The target was a DUF2783 domain-containing protein from Rhodospirillales, with this sequence: MPSDSDAQFDKADMILSNALQEFISAGVSQEVYGMAMLEIGILALVKLDESEERIAALVADFIARARQGGPQAPAPRATDT

The starting antibody Fv, numbered sequentially along each chain, was: VH: EVQLVESGGGLIQPGGSLRLSCAASGLTSDNYADHWVRQAPGKGLEWVSVLLDDIIARYADSVKGRFTISRNNSKNTLYLQMNSLRAEDTAIYYCARVDAPDKISWGQGTLVTVSS VL: DIQMTQSPSSVSASVGDRVTITCRASQGIYNKLAWYQQKPGKAPQLLIYAGDNLHSGVPPRFSGSGSGTDFTLTITSLQPEDFASYYCQQYYNATQWTFGGGTKVEIK

This is the structural model for those sequences.
Amino acid sequence: MPSDSDAQFDKADMILSNALQEFISAGVSQEVYGMAMLEIGILALVKLDESEERIAALVADFIARARQGGPQAPAPRATDT
Amino acid sequence: EVQLVESGGGLIQPGGSLRLSCAASGLTSDNYADHWVRQAPGKGLEWVSVLLDDIIARYADSVKGRFTISRNNSKNTLYLQMNSLRAEDTAIYYCARVDAPDKISWGQGTLVTVSS
Amino acid sequence: DIQMTQSPSSVSASVGDRVTITCRASQGIYNKLAWYQQKPGKAPQLLIYAGDNLHSGVPPRFSGSGSGTDFTLTITSLQPEDFASYYCQQYYNATQWTFGGGTKVEIK
Repeated sequence: MPSDSDAQFDKADMILSNALQEFISAGVSQEVYGMAMLEIGILALVKLDESEERIAALVADFIARARQGGPQAPAPRATDT
Repeated sequence: EVQLVESGGGLIQPGGSLRLSCAASGLTSDNYADHWVRQAPGKGLEWVSVLLDDIIARYADSVKGRFTISRNNSKNTLYLQMNSLRAEDTAIYYCARVDAPDKISWGQGTLVTVSS
Repeated sequence: DIQMTQSPSSVSASVGDRVTITCRASQGIYNKLAWYQQKPGKAPQLLIYAGDNLHSGVPPRFSGSGSGTDFTLTITSLQPEDFASYYCQQYYNATQWTFGGGTKVEIK
């Protein structure tokens, strides 16, 4: 049975995909929206008292997955193990 | 203004594979979304797939798991890899590039026929 | 999925006639609705975006109206070059476009 967390990640994926299209349409560069989205994500996690070590580990994992390449598909769920 | 030219269509048997290309030339923005849209003979337009920048790829349910959208930026070429082709995939395939809601360019289309 | 219901499927009309085509979305899409014209053997061409904005170079006899779920394309004085197929398309969902079934405008 999918969790409430899985359902919220699906909603976030759709919202972020639409936001990406809006950045494209507005002429906002990949560098700028990459930096803006990163900042918002870090701020949200810090406000939830996530440790610096935990946040750094998430970033490292996301970087490793991005560098593996392959088909551009929906982002993996962060809660999957 | 960007010009788009599709190629790679043809006649293929069911279960076969085919790769479509969409070559882009002319002035384009740094960011854009590329779509594939198909039209079966005598039918309406059907969305197939999108690549937003080179970050996010999405697919219509009817092709999910069988088709793969990709892009080679150094060749300024969009691709659609079509596997496990079925008769219902028979259509003219168009590529379309979206820079903004009022800036969309279409290619001329390439015909894919899936028949025994 | 956002379904787009377009009507009529065809209309037979004469030069100078007023033609109205409607499109209904299965859910609210704000103004994220485009209209396309397609002539036989050609790619679609953008006519209207954001519900009511005329694309550059489109004659003013074309107009769009509506928002939310109900949209209308109007040709106020049909010209010979307007005999074509017309499609509405929602782009509210950037990763799943859907098109109306199309309307063929034929010469009477």

All structures and binding outcomes described here were computed, not measured.

The first trial combined heavy-chain Y32H and P101Y. Tyr32 had only grazed the target's Ile24, and Pro101 its Ser25. Predicted affinity went up, and the variant became the parent. His32 stayed peripheral, but Tyr101 made a backbone-to-backbone hydrogen bond with Ser25. Heavy-chain Asp102 also bonded to Ser25, and heavy-chain Arg58 to the target's Gln72. Proline has no amide hydrogen to donate, so replacing it may have let the loop pair with the end of the target's helix, although the two mutations were not separated.

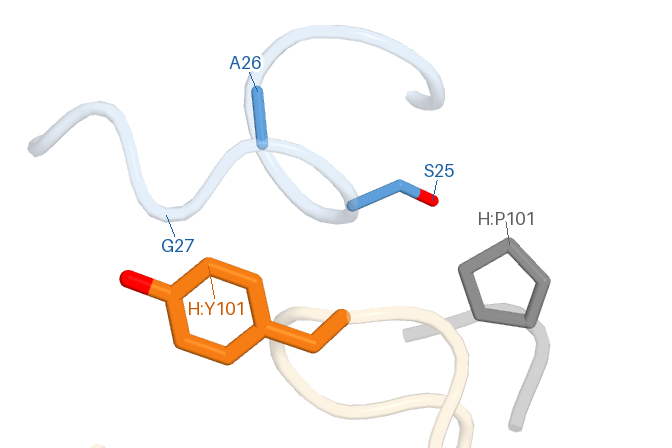
Heavy-chain P101Y beside the target's Ser25, Ala26 and Gly27, with the old binder laid onto the new pose, the old side chain gray, the new one orange and target residues blue. Here and below, any dashes link polar atoms that lie close in one sampled model; the description keeps to bonds found in a majority of the models.

Trial 2 made heavy-chain N31Y and A100L. Asn31 had rested against the target's Ser29, while Ala100 brushed Ile24, Ser25 and Gly27. If tested, the pair would be expected to come out behind the parent. Tyr31 extended to Gln30 and heavy-chain Asp53 gained a bond to that residue, but Leu100 found no firm packing, and heavy-chain Ile55 and Arg58 lost their hydrogen bonds to the target's Gln72. The added bulk may have shifted the heavy chain.

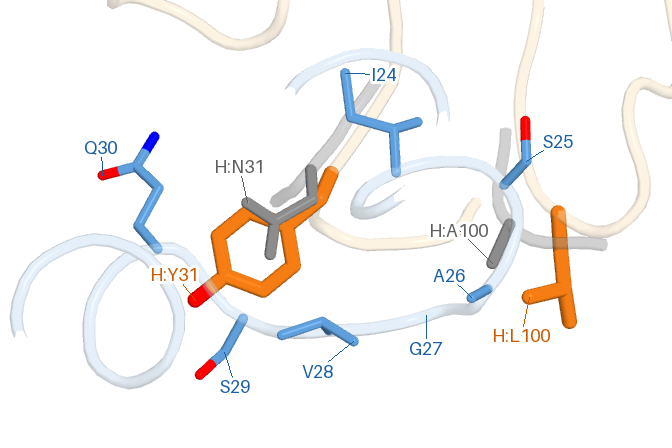
Heavy-chain N31Y and A100L with the target's Ile24 through Gln30.

Trial 3 paired heavy-chain D53I with light-chain K32T. Asp53 had lain against the target's Ile24 and hydrogen-bonded to its Tyr33, and Lys32 had formed a salt bridge with its Glu22. In this variant, modelled binding was much weaker than in the parent. Ile53 reached Leu20, Ile24 and Tyr33, but neighboring heavy-chain residues lost contacts with Ser17, Leu20 and Gln30. Thr32, short and uncharged, made no lasting contact. Either the lost salt bridge or the disturbed heavy-chain loop could have been responsible.

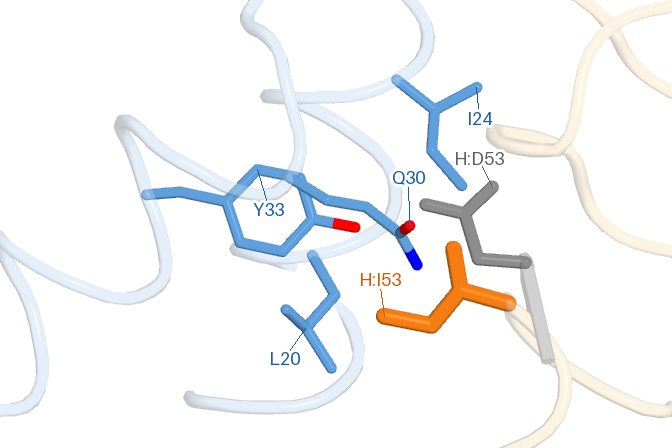
Heavy-chain D53I among the target's Leu20, Ile24, Gln30 and Tyr33.

In trial 4, heavy-chain A57W came with light-chain N93G. Ala57 had sat against the target's Pro71, and Asn93 against its Met14. The mutations seemed to diminish predicted affinity. Trp57 covered Gly70 and Pro71, while Gly93 left Met14 and only skimmed Asn18. The heavy chain also lost its salt bridge to the target's Asp13 and hydrogen bonds to Gln30 and Gln72, which probably outweighed anything the larger ring offered.

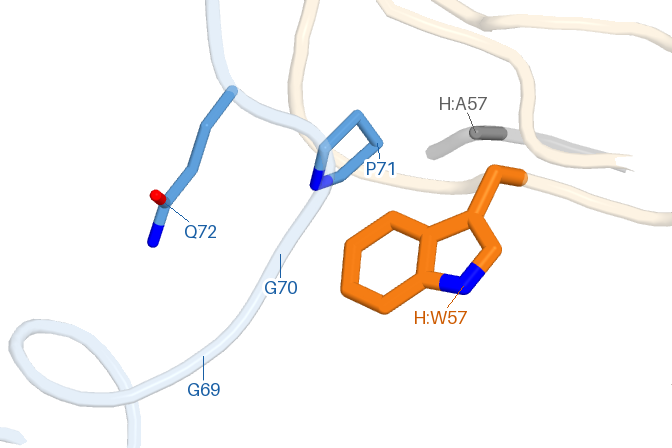
Heavy-chain A57W beside the target's Gly69, Gly70, Pro71 and Gln72.

Trial 5 introduced heavy-chain N31F and Y101N. Asn31 had contacted the target's Ser29, and Tyr101 had held the backbone bond to its Ser25. Predicted affinity went sharply down. The complex could not be modelled with confidence, so no contacts could explain the drop.

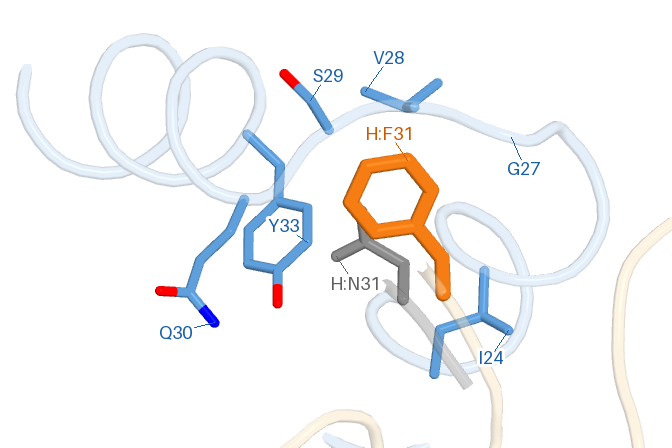
Heavy-chain N31F near the target's Ile24, Gly27 through Gln30, and Tyr33.

Trial 6 joined heavy-chain R58H to light-chain W97Y. Arg58 had formed the salt bridge with the target's Asp13, bonded to Gln72 and lain against Pro74, whereas Trp97 had no consistent contact. The prediction put this pair ahead of the parent, and it was carried forward. His58 traded those contacts for a hydrogen bond to the target's Ser17, and Tyr97 both packed against Gln21 and hydrogen-bonded to it. Heavy-chain Ile55 and Tyr101 also picked up the target's Tyr33 and Ala26, respectively. Both new side chains offered polar groups to the same helix, which plausibly repaid the loss of the salt bridge.

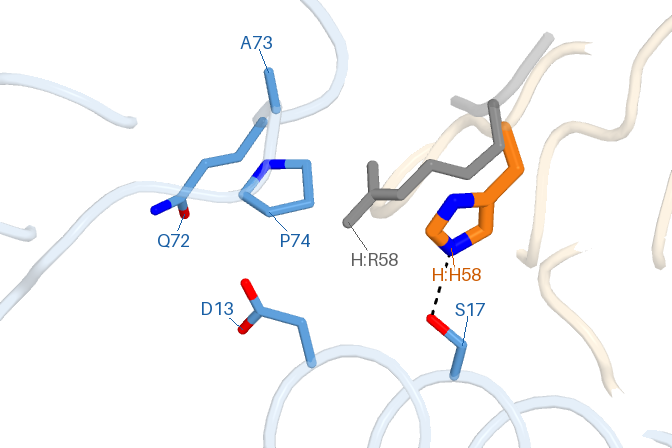
Heavy-chain R58H with the target's Asp13, Ser17, Gln72, Ala73 and Pro74.

Trial 7 made heavy-chain L51I and light-chain N93D. Leu51 had leaned on the target's Pro71, and Asn93 on its Met14. The variant's computed binding was weaker than the parent's. Ile51 lost steady contact, Asp93 only brushed Met14 and Asn18, and heavy-chain Asp53 gave up a backbone bond to the target's Gln30. Isoleucine branches closer to the backbone and may not have reached the proline, while a carboxylate is a poor partner for methionine.

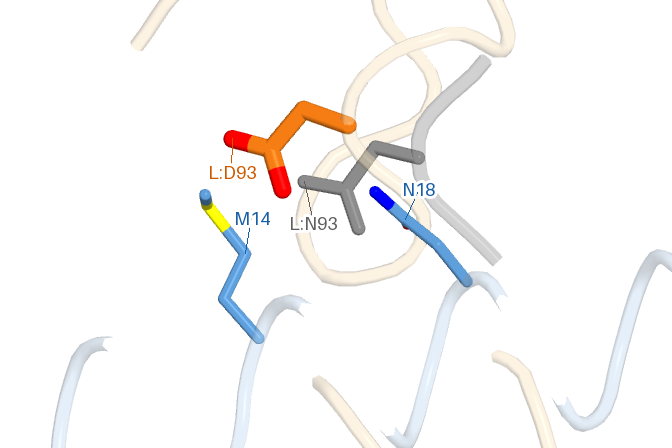
Light-chain N93D beside the target's Met14 and Asn18.

Trial 8 changed adjacent heavy-chain residues, with L52I and D53Q. Leu52 had packed against the target's Ser17 and Leu20, and Asp53 had touched Ile24 and hydrogen-bonded to Gln30 and Tyr33. These mutations appeared to lower affinity in the model. Ile52 added Gln21, and Gln53 kept Ile24 and Tyr33 but released Gln30. Light-chain Tyr91 also lost its backbone bond to the target's Gln21, suggesting that reshaping this loop unsettled the other chain too.

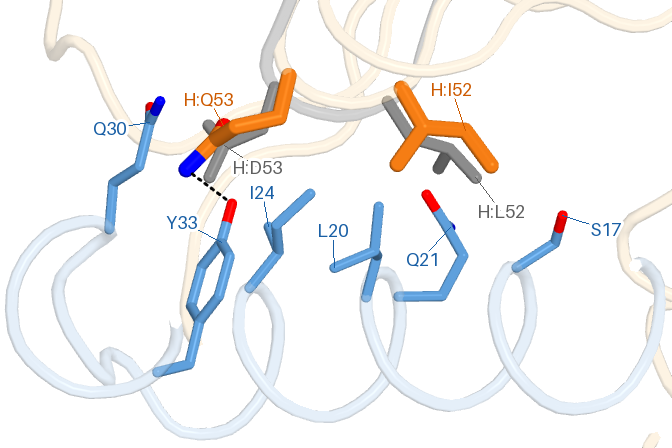
Heavy-chain L52I and D53Q with the target's Ser17, Leu20, Gln21, Ile24, Gln30 and Tyr33.

Trial 9 combined heavy-chain I56S with light-chain A94Y. Ile56 had covered the target's Leu20, and Ala94 had nestled among Ser17, Asn18 and Gln21, its backbone bonded to Asn18. Predicted affinity fell steeply. Ser56 bonded to Ser17 but left Leu20. Tyr94 kept the Asn18 bond and added one to Glu22, yet light-chain Tyr91 and Tyr97 both loosened their hold on Gln21. The new hydrogen bonds apparently could not make up for lost hydrophobic cover and a poorer fit against the helix.

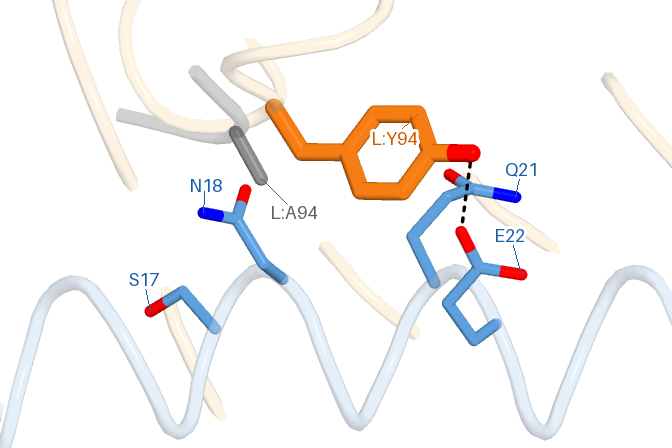
Light-chain A94Y with the target's Ser17, Asn18, Gln21 and Glu22.

In trial 10 the mutations were heavy-chain Y101P and light-chain A94G. Tyr101 had engaged the target's Ser25 and Ala26, and Ala94 its Ser17, Asn18 and Gln21. If tested, this variant should come out far behind the parent, according to the prediction. Pro101 lost the backbone bond to Ser25, and heavy-chain Asp102 lost its bond too, undoing gains of the first trial. Gly94 kept the Asn18 bond but none of the packing, so both sites probably contributed.

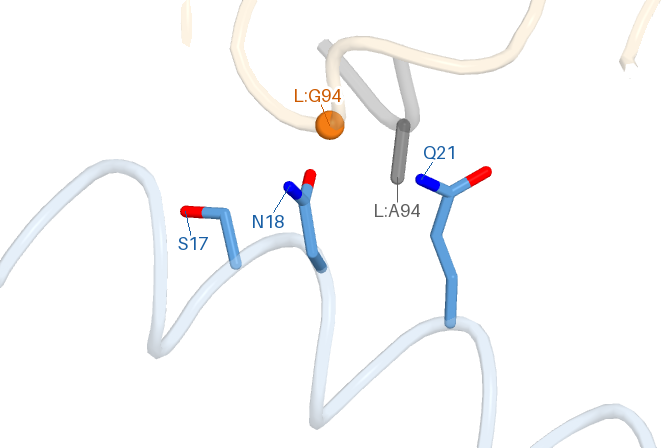
Light-chain A94G with the target's Ser17, Asn18 and Gln21.

Trial 11 made light-chain A94P and Y97W. Ala94 had supplied the backbone bond to the target's Asn18, and Tyr97 a hydrogen bond to its Gln21. Modelled binding was weaker than in the parent. Pro94 still touched Asn18 and Gln21 but lost the bond, as would be expected without an amide hydrogen, and Trp97 again found no steady partner. The light chain also lost its salt bridge to Glu22 and its backbone bond to Gln21, so much of its polar anchoring was gone.

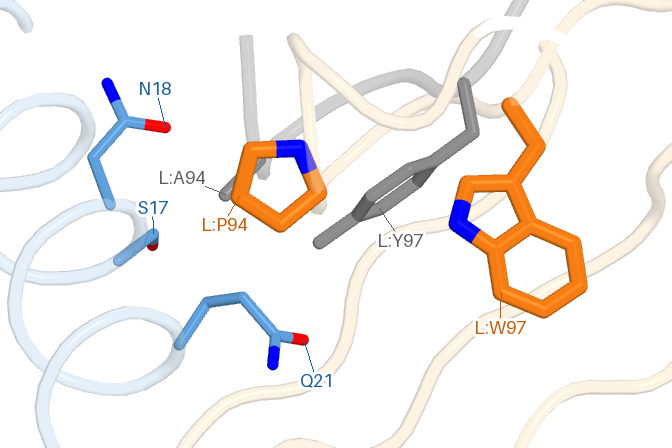
Light-chain A94P and Y97W with the target's Ser17, Asn18 and Gln21.

Trial 12 brought heavy-chain A33I and D53A. Ala33 had only grazed the target's Ile24, while Asp53 had packed against Ile24 and bonded to Gln30 and Tyr33. The pair seemed to enhance predicted affinity, and this variant became the parent. Ile33 packed against Gln21 and Ile24, and Ala53 retained only light contact. Heavy-chain Asn31 took over the hydrogen bond to the target's Tyr33 and also bonded to the backbone of Val28. Filling space beside Ile24 while removing a charge from that nonpolar patch probably helped, though neither mutation was tried alone.

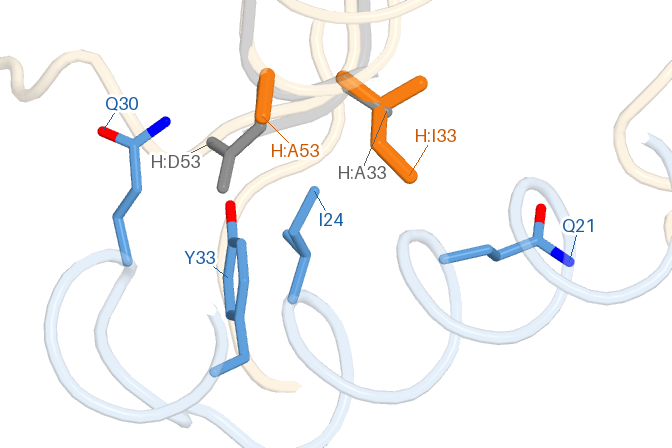
Heavy-chain A33I and D53A with the target's Gln21, Ile24, Gln30 and Tyr33.

Trial 13 paired heavy-chain I33T with light-chain N93Y. Ile33 had been packed against the target's Gln21 and Ile24, and Asn93 now only skimmed its Met14 and Asn18. Predicted affinity dropped a long way. Thr33 scarcely reached Ile24, and Tyr93 merely brushed Asn18. This was consistent with position 33 needing hydrophobic bulk, although the tyrosine may have shared the blame.

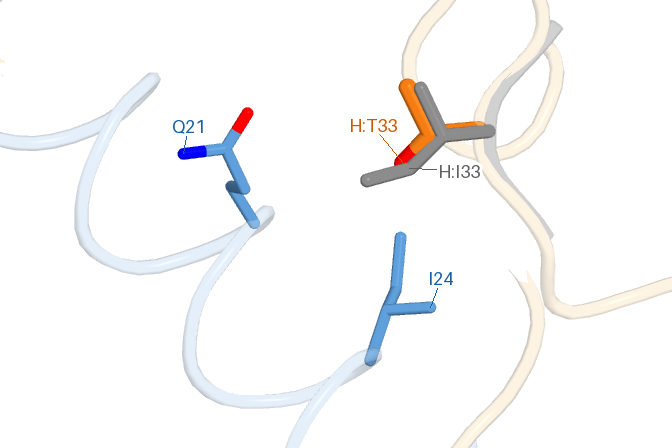
Heavy-chain I33T beside the target's Gln21 and Ile24.

Trial 14 made light-chain K32R and A94K. Lys32 had paired with the target's Glu22, and Ala94 had fitted against Ser17, Asn18 and Gln21. The variant would be expected to finish well behind the parent. Arg32 preserved the salt bridge. Lys94 kept the packing but lost the Asn18 bond, and light-chain Tyr91 and Tyr97 lost contacts with Gln21, as they had with tyrosine at 94. A long side chain there likely pushed the loop out of position.

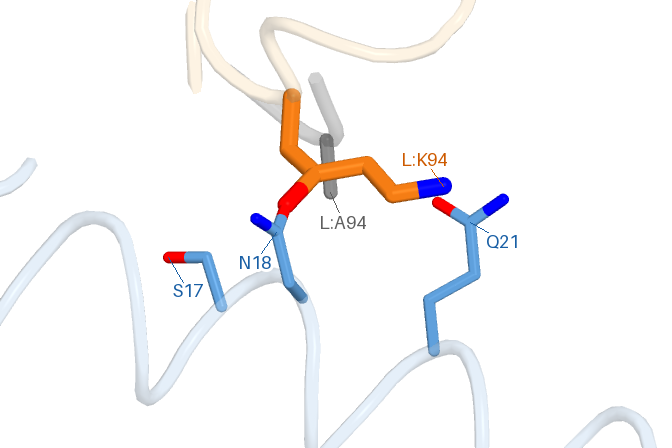
Light-chain A94K with the target's Ser17, Asn18 and Gln21.

Trial 15 introduced heavy-chain A53F and Y101F. Ala53 had lightly touched the target's Ile24, Gln30 and Tyr33, while Tyr101 had bonded to Ser25 and lain across Ala26 and Gly27. In this variant, computed binding was far weaker than in the parent. Phe53 packed only against Gln30. Phe101 kept the backbone bond but shifted its packing onto Ser25, and heavy-chain Asp102 lost its bond there. Crowding at 53 or the missing hydroxyl at 101 could have been at fault.

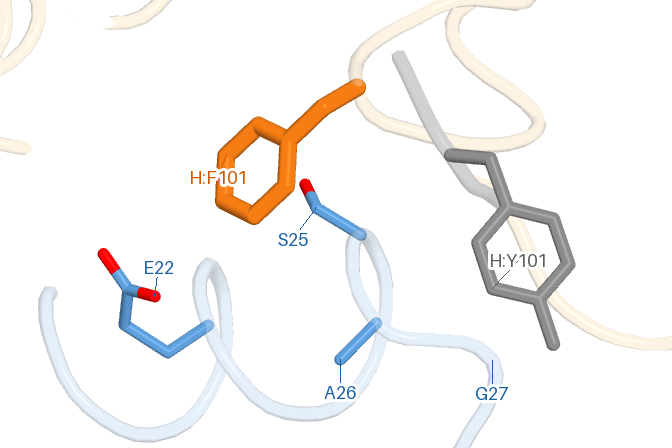
Heavy-chain Y101F with the target's Glu22, Ser25, Ala26 and Gly27.

Trial 16 made heavy-chain I56Y and V98I. Ile56 had covered the target's Leu20, and Val98 had grazed its Ile24. The mutations seemed to leave predicted affinity about intact, and the parent was retained. Tyr56 kept Leu20, reached Leu16 and hydrogen-bonded to Asp13, while Ile98 remained marginal. Heavy-chain Ile55 lost its backbone bond to the target's Gln72, perhaps cancelling the gain.

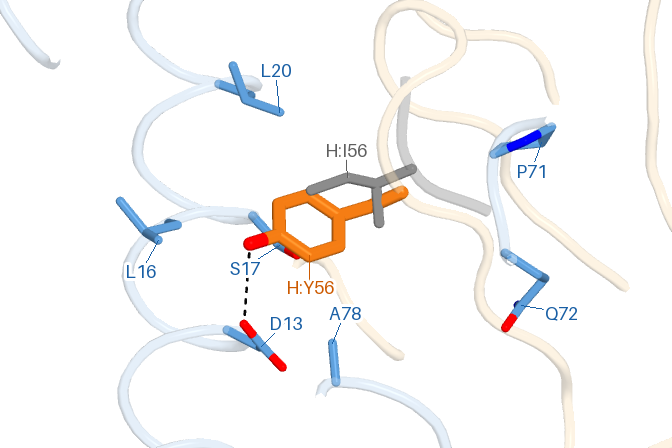
Heavy-chain I56Y with the target's Asp13, Leu16, Ser17, Leu20, Pro71 and Gln72.

The best design was therefore that of trial 12, carrying heavy-chain Y32H, A33I, D53A, R58H and P101Y and light-chain W97Y. It was predicted to bind far better than the starting antibody, with moderate confidence in the modelled interface. Its sequence was: VH: EVQLVESGGGLIQPGGSLRLSCAASGLTSDNHIDHWVRQAPGKGLEWVSVLLADIIAHYADSVKGRFTISRNNSKNTLYLQMNSLRAEDTAIYYCARVDAYDKISWGQGTLVTVSS VL: DIQMTQSPSSVSASVGDRVTITCRASQGIYNKLAWYQQKPGKAPQLLIYAGDNLHSGVPPRFSGSGSGTDFTLTITSLQPEDFASYYCQQYYNATQYTFGGGTKVEIK

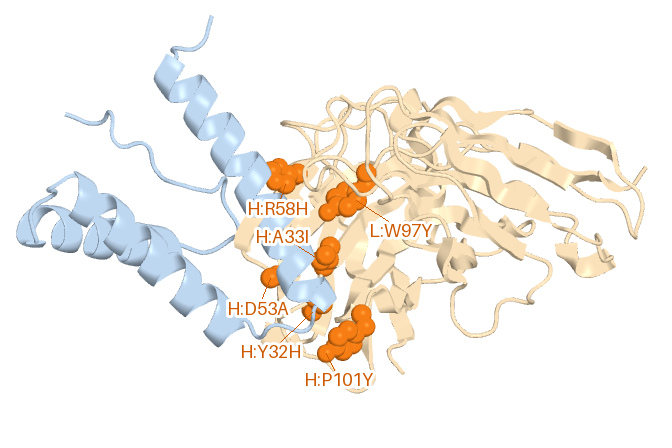
The whole final complex, with the target pale blue, the binder pale orange and side chains that differ from the start as orange spheres.

Because every mutation came with a partner, preferences at single positions remained inferences. The predictions favored a close fit along the target's helix from Met14 to Ala26. Its Leu20 and Ile24 were best served by hydrophobic side chains at heavy-chain 33, 52, 55 and 56, with tyrosine tolerated at 56, and its Pro71 by heavy-chain Leu51 and Ala57. Around these, the favored polar partners were heavy-chain Asn31 for the target's Val28 and Tyr33, heavy-chain His58 for Ser17, heavy-chain Tyr101 and Asp102 for Ser25, light-chain Tyr97 for Gln21, and light-chain Lys32 for Glu22.

The predictions also favored small alanines at heavy-chain 53 and light-chain 94, and asparagine at light-chain 93. They argued against aromatic rings at heavy-chain 31, bulk at heavy-chain 53 or light-chain 94, and small polar residues in the hydrophobic patch. They likewise disfavored proline at heavy-chain 101 or light-chain 94, where the backbone itself hydrogen-bonded to the target.